Client: The target is a DUF2513 domain-containing protein from Enterobacteriaceae.

Target sequence: MKIDYDYLKEVLSTFLTSDKPYITIRDLGFYEKNQEDLSKLIFHLTLLVDQGIIRDRELKYSSFEDITGIYFSGDGILHGGECDIVLTSEGHDFAMALSQNPILERIKKDFSEAPMAAAKQIATKLFAKILHDKLGLE

Starting nanobody, numbered sequentially along the chain: EVQLVESGGGLVQAGGSLRLSCAASGFTLSYYPMGWYRQAPGKQRVVVASITLGRIPYYPDSVKGRFTISRDNAKNTVYLQMNSLKPEDTAVYYCAKVDSLDSSSFHWGQGTQVTVSS

Co-folded model of the target and the binder:
């Protein structure tokens, strides 16, 4: 499955628009999704955990299951408990970067086949420059 | 009420160092990008450092390598370490909170004077 940066932007926007400092998998529509949509969600959430973009609210865990509440039972049956999931500080930078259309379009054009770590680094570096330039106009 | 209080300014000889502090209140620092500005007499206020939530800094070439912005979210404080100071660094230095990048909403402190003698 290839990384879908439009999809990542949408997932991350759920965190940015929440009126709480956290979300759960319910906010991502986990319980309403079919098997194909769940596979896409789990793939992208795995990348977000691996890259340190999302974590548990208490910042205690590093496993996908402990952070998201998503796990497989012995027969491969998928379950989901509602755990409080937060953006890390680096995760906020990436979410804000993808919310900037010029950055999103550049990642999709020039970094679609790159490892996500490289795309994250470039997106957040571009965001830091946009932040600075925006401050300079005020 | 959002408040930003700058401190640590003063008189220093060229080549010297100062560390500015910006104590924030009325908001949680860790949720916002922050910046430092300066304004020399008769000149426009210009940005000299900015920092993201993920602690990624950006500097203009005039101060790159000499100035370092940092944040201590536990103390709700932003710092500007200024090394190898030059007389052209003489200005009032202001801390700024970025409320929103999509709007022109920023909060500013009252500033701290830095004077670099030759």

Consultant: All structures and binding outcomes here are computed predictions, not measurements.

Client: The first trial is F106L, in the binder's CDR3 loop. The phenylalanine rests against the target's L135 and E138. How does leucine compare?

Consultant: It ranks better, and this variant becomes the parent, the design that further changes build on. Leucine keeps only the E138 contact, so the contacts don't explain the gain. A smaller hydrophobic side chain may simply fit more easily.

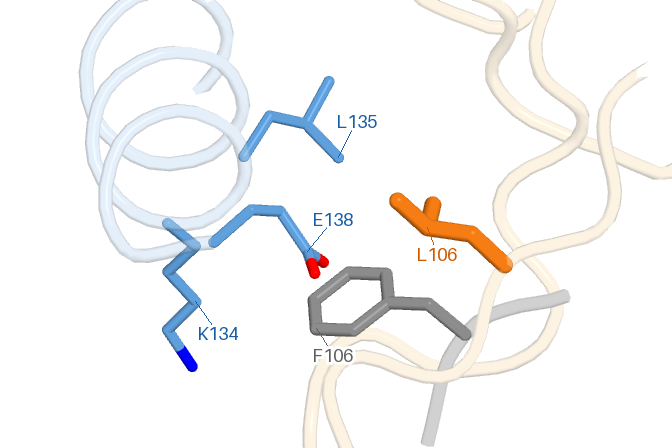
F106L near target K134, L135 and E138, with the old side chain gray, the new one orange and target residues blue. The close-ups each come from a single predicted structure, whose polar contacts are dashed; the discussion ignores those that don't recur across predictions.

Client: What about L101Y, also in CDR3? This leucine touches F127, L131 and K134 on a target helix.

Consultant: The change is predicted to be harmless but no improvement, so the parent stays. Tyrosine keeps F127 and L131, reaches target H92 and M96, and makes a backbone hydrogen bond to K134. A wider reach evidently doesn't guarantee a gain.

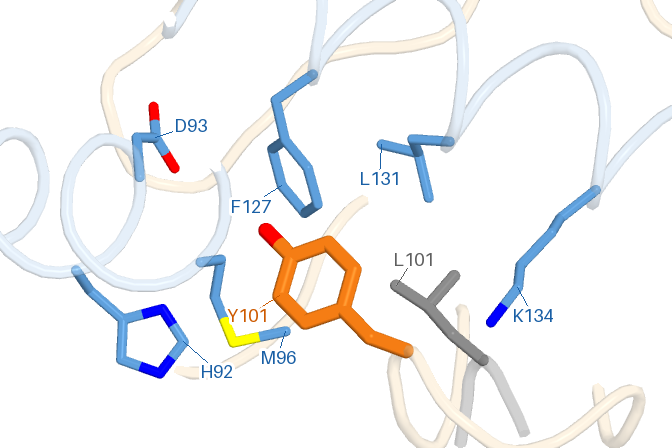
L101Y among target H92, M96, F127, L131 and K134.

Client: Next, T52V and Y58T come together in CDR2. Binder T52 hydrogen-bonds to target D93 and touches F127 and A128, while binder Y58 lies against target A128, K129 and H132.

Consultant: The pair comes out far behind in the prediction and is dropped. No reliable bound structure emerges. Valine lacks threonine's hydroxyl, and threonine is much smaller than tyrosine, so either change could be responsible.

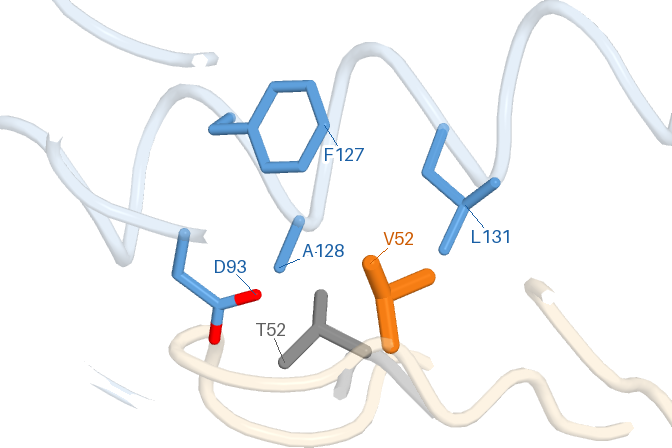
T52V laid onto the parent's pose, near target D93, F127, A128 and L131.

Client: How does L106H fare? The parent's leucine contacts target E138.

Consultant: It is a poorer predicted binder, so leucine stays. Histidine touches target L135 instead, and its polar ring may be a less suitable neighbor for that hydrophobic side chain.

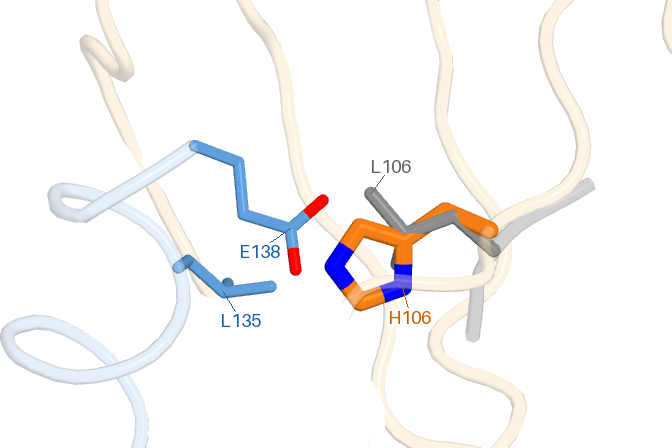
L106H beside target L135 and E138.

Client: And S50P? This CDR2 serine hydrogen-bonds to target H132.

Consultant: That ranks far worse and is set aside. The binder can't be placed with confidence. Proline removes the hydroxyl and constrains the backbone, and either could plausibly disrupt the site.

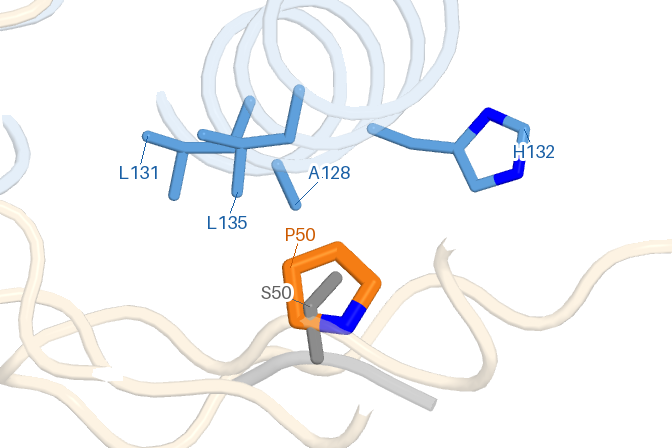
S50P with target A128, L131, H132 and L135.

Client: L53S changes a CDR2 leucine that touches target S89 and H92 while its backbone hydrogen-bonds to D93. What happens?

Consultant: Serine comes out ahead and joins F106L in the parent. The backbone bond survives, though the S89 and H92 contacts go. Elsewhere, binder L101 gains target M96, and binder Y58 loses target A128. A small polar residue probably suits this polar stretch of helix better than leucine does.

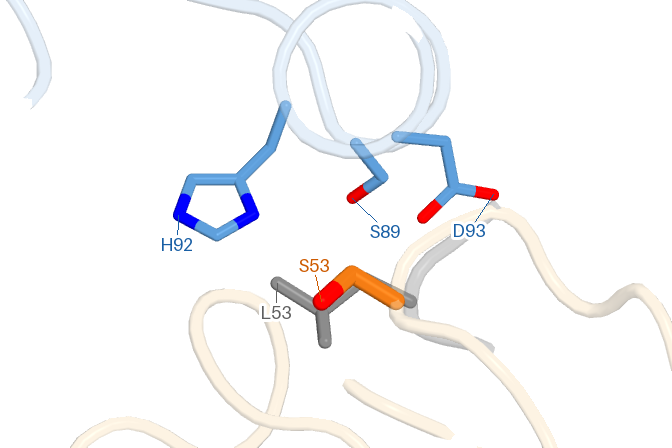
L53S beside target S89, H92 and D93.

Client: In this parent, L106 only grazes target L135. What does L106I do?

Consultant: It is inferior by the score and isn't kept. Isoleucine contacts target E138, as leucine does in the earlier parent, so the contacts offer no explanation. Branching closer to the backbone may be awkward here.

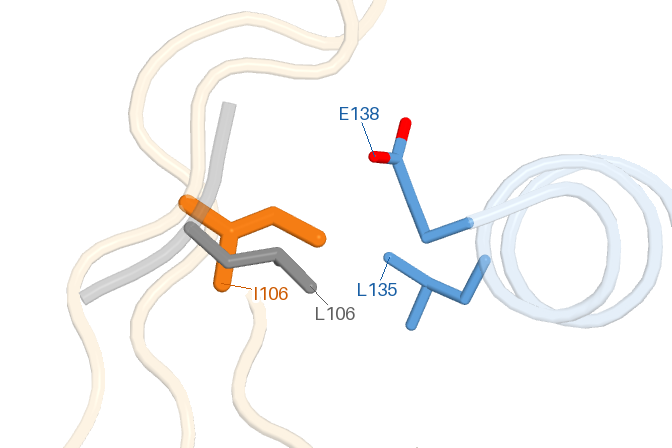
L106I near target L135 and E138.

Client: Now I56Y, in CDR2, where isoleucine sits against target T124 and A128.

Consultant: The variant ranks worse, so isoleucine remains. Tyrosine keeps those neighbors and adds target K125, but its ring may be too bulky to sit comfortably against the helix.

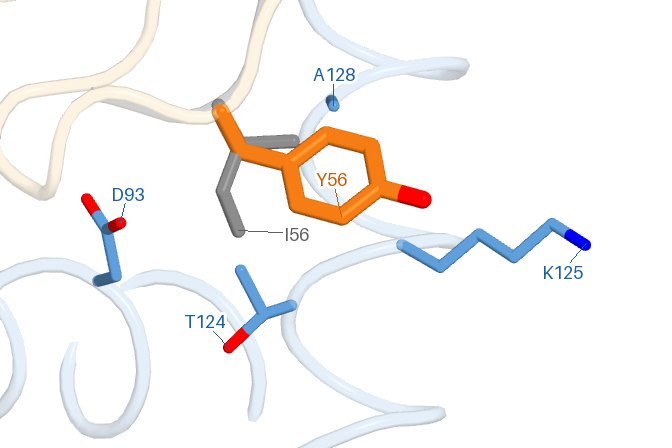
I56Y with target D93, T124, K125 and A128.

Client: In CDR1, Y31R replaces a tyrosine that touches target P21. Does it matter?

Consultant: The ranking is about level, and the parent keeps tyrosine. Arginine meets target H92 instead, while binder L101 loses target M96. This position seems to have some latitude.

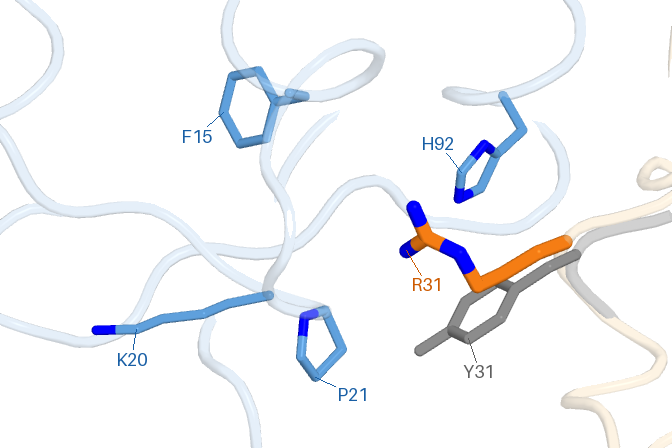
Y31R among target F15, K20, P21 and H92.

Client: What about T52V alone? Here the threonine hydrogen-bonds to target D93 and nestles against D93, F127 and A128.

Consultant: It is a far poorer predicted binder and is discarded. There is no trustworthy pose to inspect. Valine is nearly threonine's shape, with a methyl replacing the hydroxyl, which points to the bond with D93 as the likely loss.

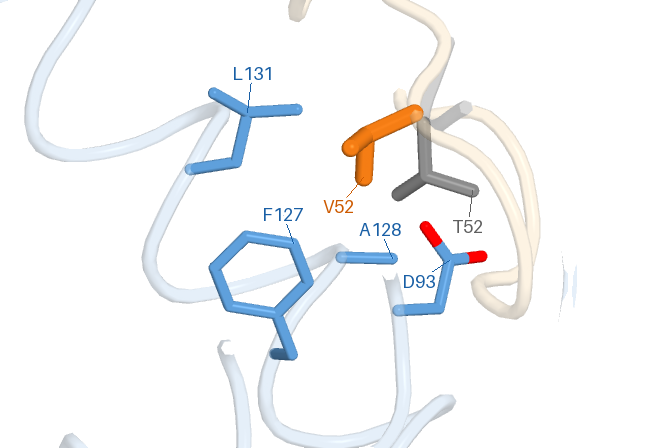
T52V superimposed on the parent's pose, with target D93, F127, A128 and L131.

Client: Suppose Y31F accompanies T52V. Binder Y31 touches target P21, and binder T52 has those same contacts with D93, F127 and A128.

Consultant: Together they rank far worse, and neither is kept. The bound arrangement is again uncertain. Since T52V alone causes a large drop on this parent, the result says little about Y31F.

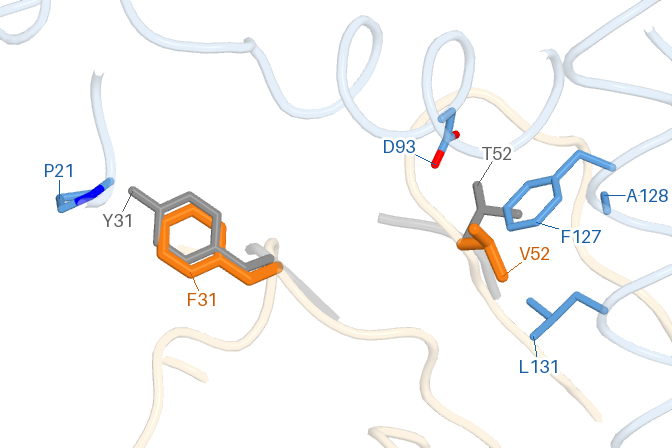
Y31F and T52V laid onto the parent's pose, with target P21, D93, F127, A128 and L131.

Client: R55G is next. This CDR2 arginine only brushes target D93.

Consultant: The change is predicted to be helpful and enters the parent. Glycine is just as marginal a contact, but binder D102 gains a salt bridge to target K134. Binder T52 sits less closely against D93 while keeping its hydrogen bond. Glycine may let the loop turn more easily, with effects across the interface.

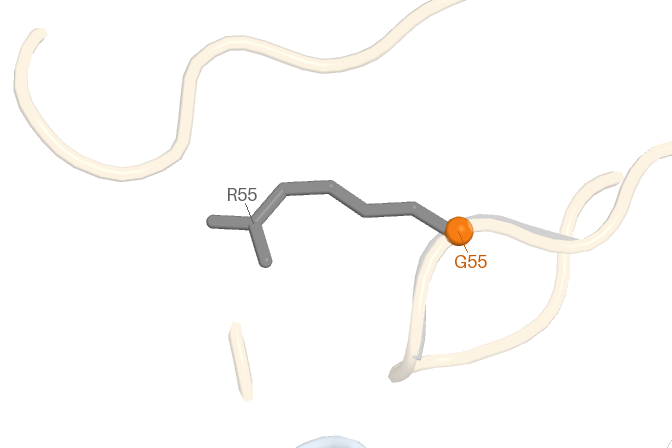
R55G, with no target residue close enough to be drawn.

Client: How about P33E with Y58R? In CDR1, P33 touches target M96 and L131. Binder Y58 lies against target K129 and H132, with a backbone hydrogen bond to H132.

Consultant: This variant falls far behind in the prediction, leaving the parent unchanged. It has no dependable pose. Glutamate would bring charge to a hydrophobic patch, and arginine would approach the positive K129, but their effects can't be separated.

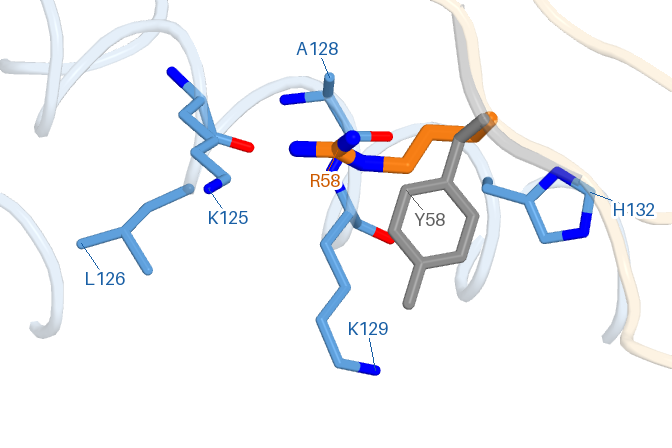
Y58R laid onto the parent's pose, near target K125, A128, K129 and H132.

Client: And I56S with Y58H? Binder I56 contacts target T124 and A128, and binder Y58 still meets K129 and H132, backbone bond included.

Consultant: The combination is inferior by the score and isn't carried forward. Serine only skims target D93, T124 and A128. Histidine keeps K129 and H132 but loses the bond, while binder S104 picks up target E138. Thinner packing or the missing bond could account for it.

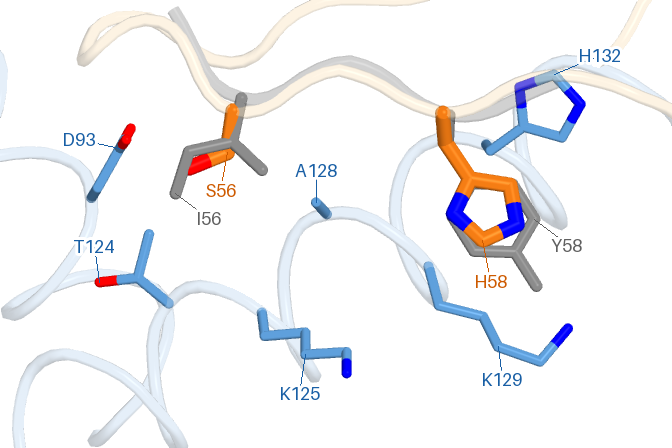
I56S and Y58H with target D93, T124, A128, K129 and H132.

Client: What does T52V do on the parent carrying G55? The threonine hydrogen-bonds to target D93 and touches F127 and A128.

Consultant: It is predicted to be harmful, so threonine stays. This time there is a modelled pose, in which valine touches D93, F127 and A128 without the hydrogen bond. Filling the space apparently can't replace the hydroxyl.

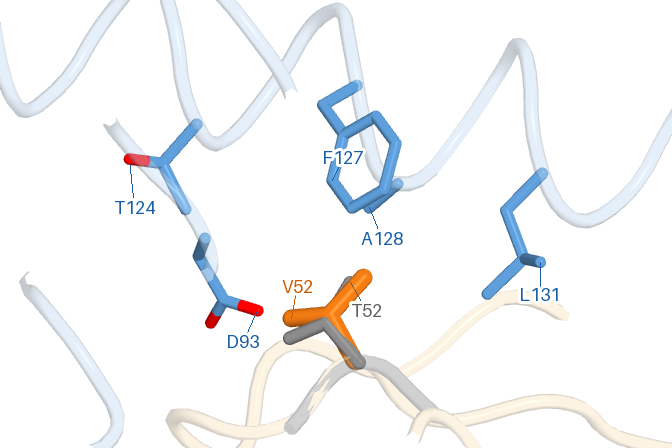
T52V beside target D93, T124, F127, A128 and L131.

Client: Another trial pairs Y58M with L101Y. Binder Y58 has its contacts with target K129 and H132 and its backbone bond to H132. Binder L101 touches target F127, L131 and K134.

Consultant: The pair is superior by the score, and both enter the parent. Methionine lies along target A128, K129 and H132, without the backbone bond. Tyrosine keeps leucine's partners, adds target M96, Q100 and I130, and makes a backbone hydrogen bond to K134, although binder D102 loses its salt bridge.

Broader coverage of the target's helices may outweigh those losses. L101Y alone is neutral on an earlier parent and Y58M has no separate trial, so neither can take the credit.

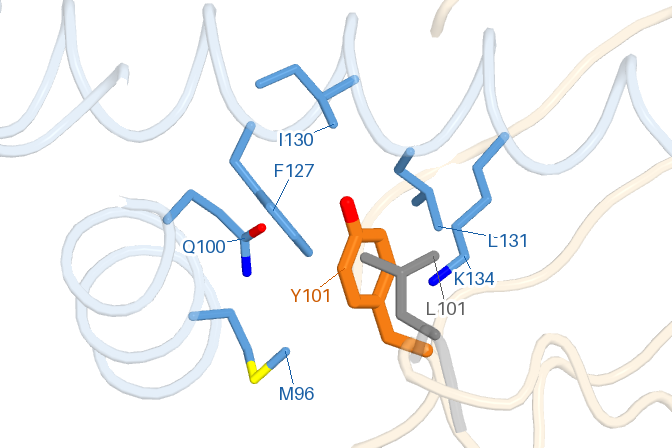
L101Y among target M96, Q100, F127, I130, L131 and K134.

Client: With those in place, how does T52V compare? Threonine still bonds to target D93 and contacts F127 and A128.

Consultant: It ranks far worse and is dropped. Valine again touches the same target residues with no hydrogen bond, which suggests that D93's carboxylate needs a polar partner here.

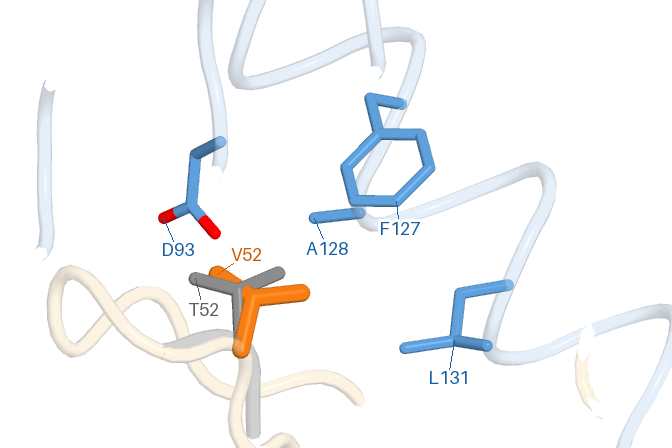
T52V near target D93, F127, A128 and L131.

Client: What about S50F, at the binder serine that hydrogen-bonds to target H132?

Consultant: That gives a far poorer predicted binder, so serine stays. No convincing complex emerges. The ring probably crowds the site, and, like proline, it has no hydroxyl to offer H132.

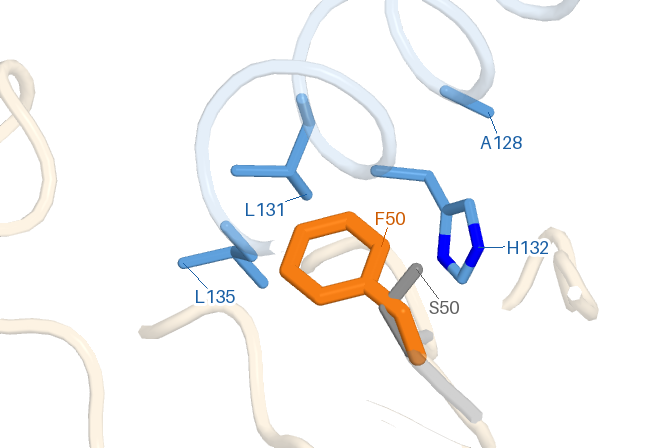
S50F superimposed on the parent's pose, with target A128, L131, H132 and L135.

Client: Which design ranks best overall?

Consultant: The one carrying L53S, R55G, Y58M, L101Y and F106L. It comes out far ahead of the start in the prediction, with a confidently modelled interface.

Its sequence: EVQLVESGGGLVQAGGSLRLSCAASGFTLSYYPMGWYRQAPGKQRVVVASITSGGIPMYPDSVKGRFTISRDNAKNTVYLQMNSLKPEDTAVYYCAKVDSYDSSSLHWGQGTQVTVSS

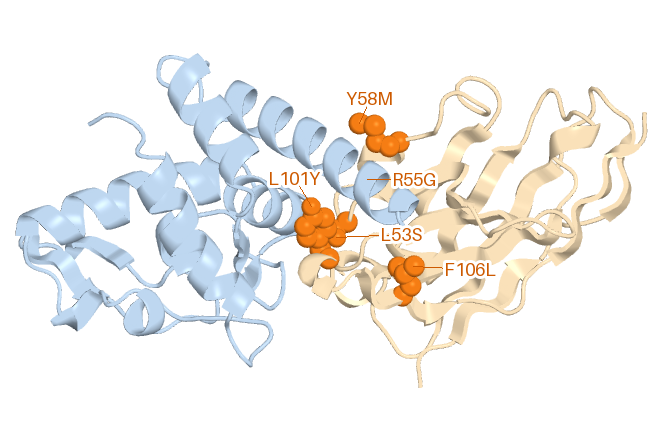
The whole final complex, with the target pale blue, the binder pale orange and the side chains that differ from the start as orange spheres.

Client: So what does this target want from a binder?

Consultant: Most clearly, the predictions favor small hydroxyl-bearing side chains at binder positions 50 and 52: serine for target H132 and threonine for target D93. The backbones of binder S53 and G54 also hold D93, and in that loop serine beats leucine at 53 and glycine beats arginine at 55.

Around these polar anchors, they favor largely hydrophobic cover for the target helix from T124 to L135. Binder I56 and the M58 and Y101 pair supply it, along with P33, V47 and V98, while framework Y37 hydrogen-bonds to the backbone of target L135. At binder position 106, leucine is preferred to phenylalanine, histidine or isoleucine.

They argue against valine at 52, proline or phenylalanine at 50, tyrosine at 56, and the pairs P33E with Y58R and I56S with Y58H. Touching more of the target is not enough: the predictions favor side chains whose size and polarity match the surface they face.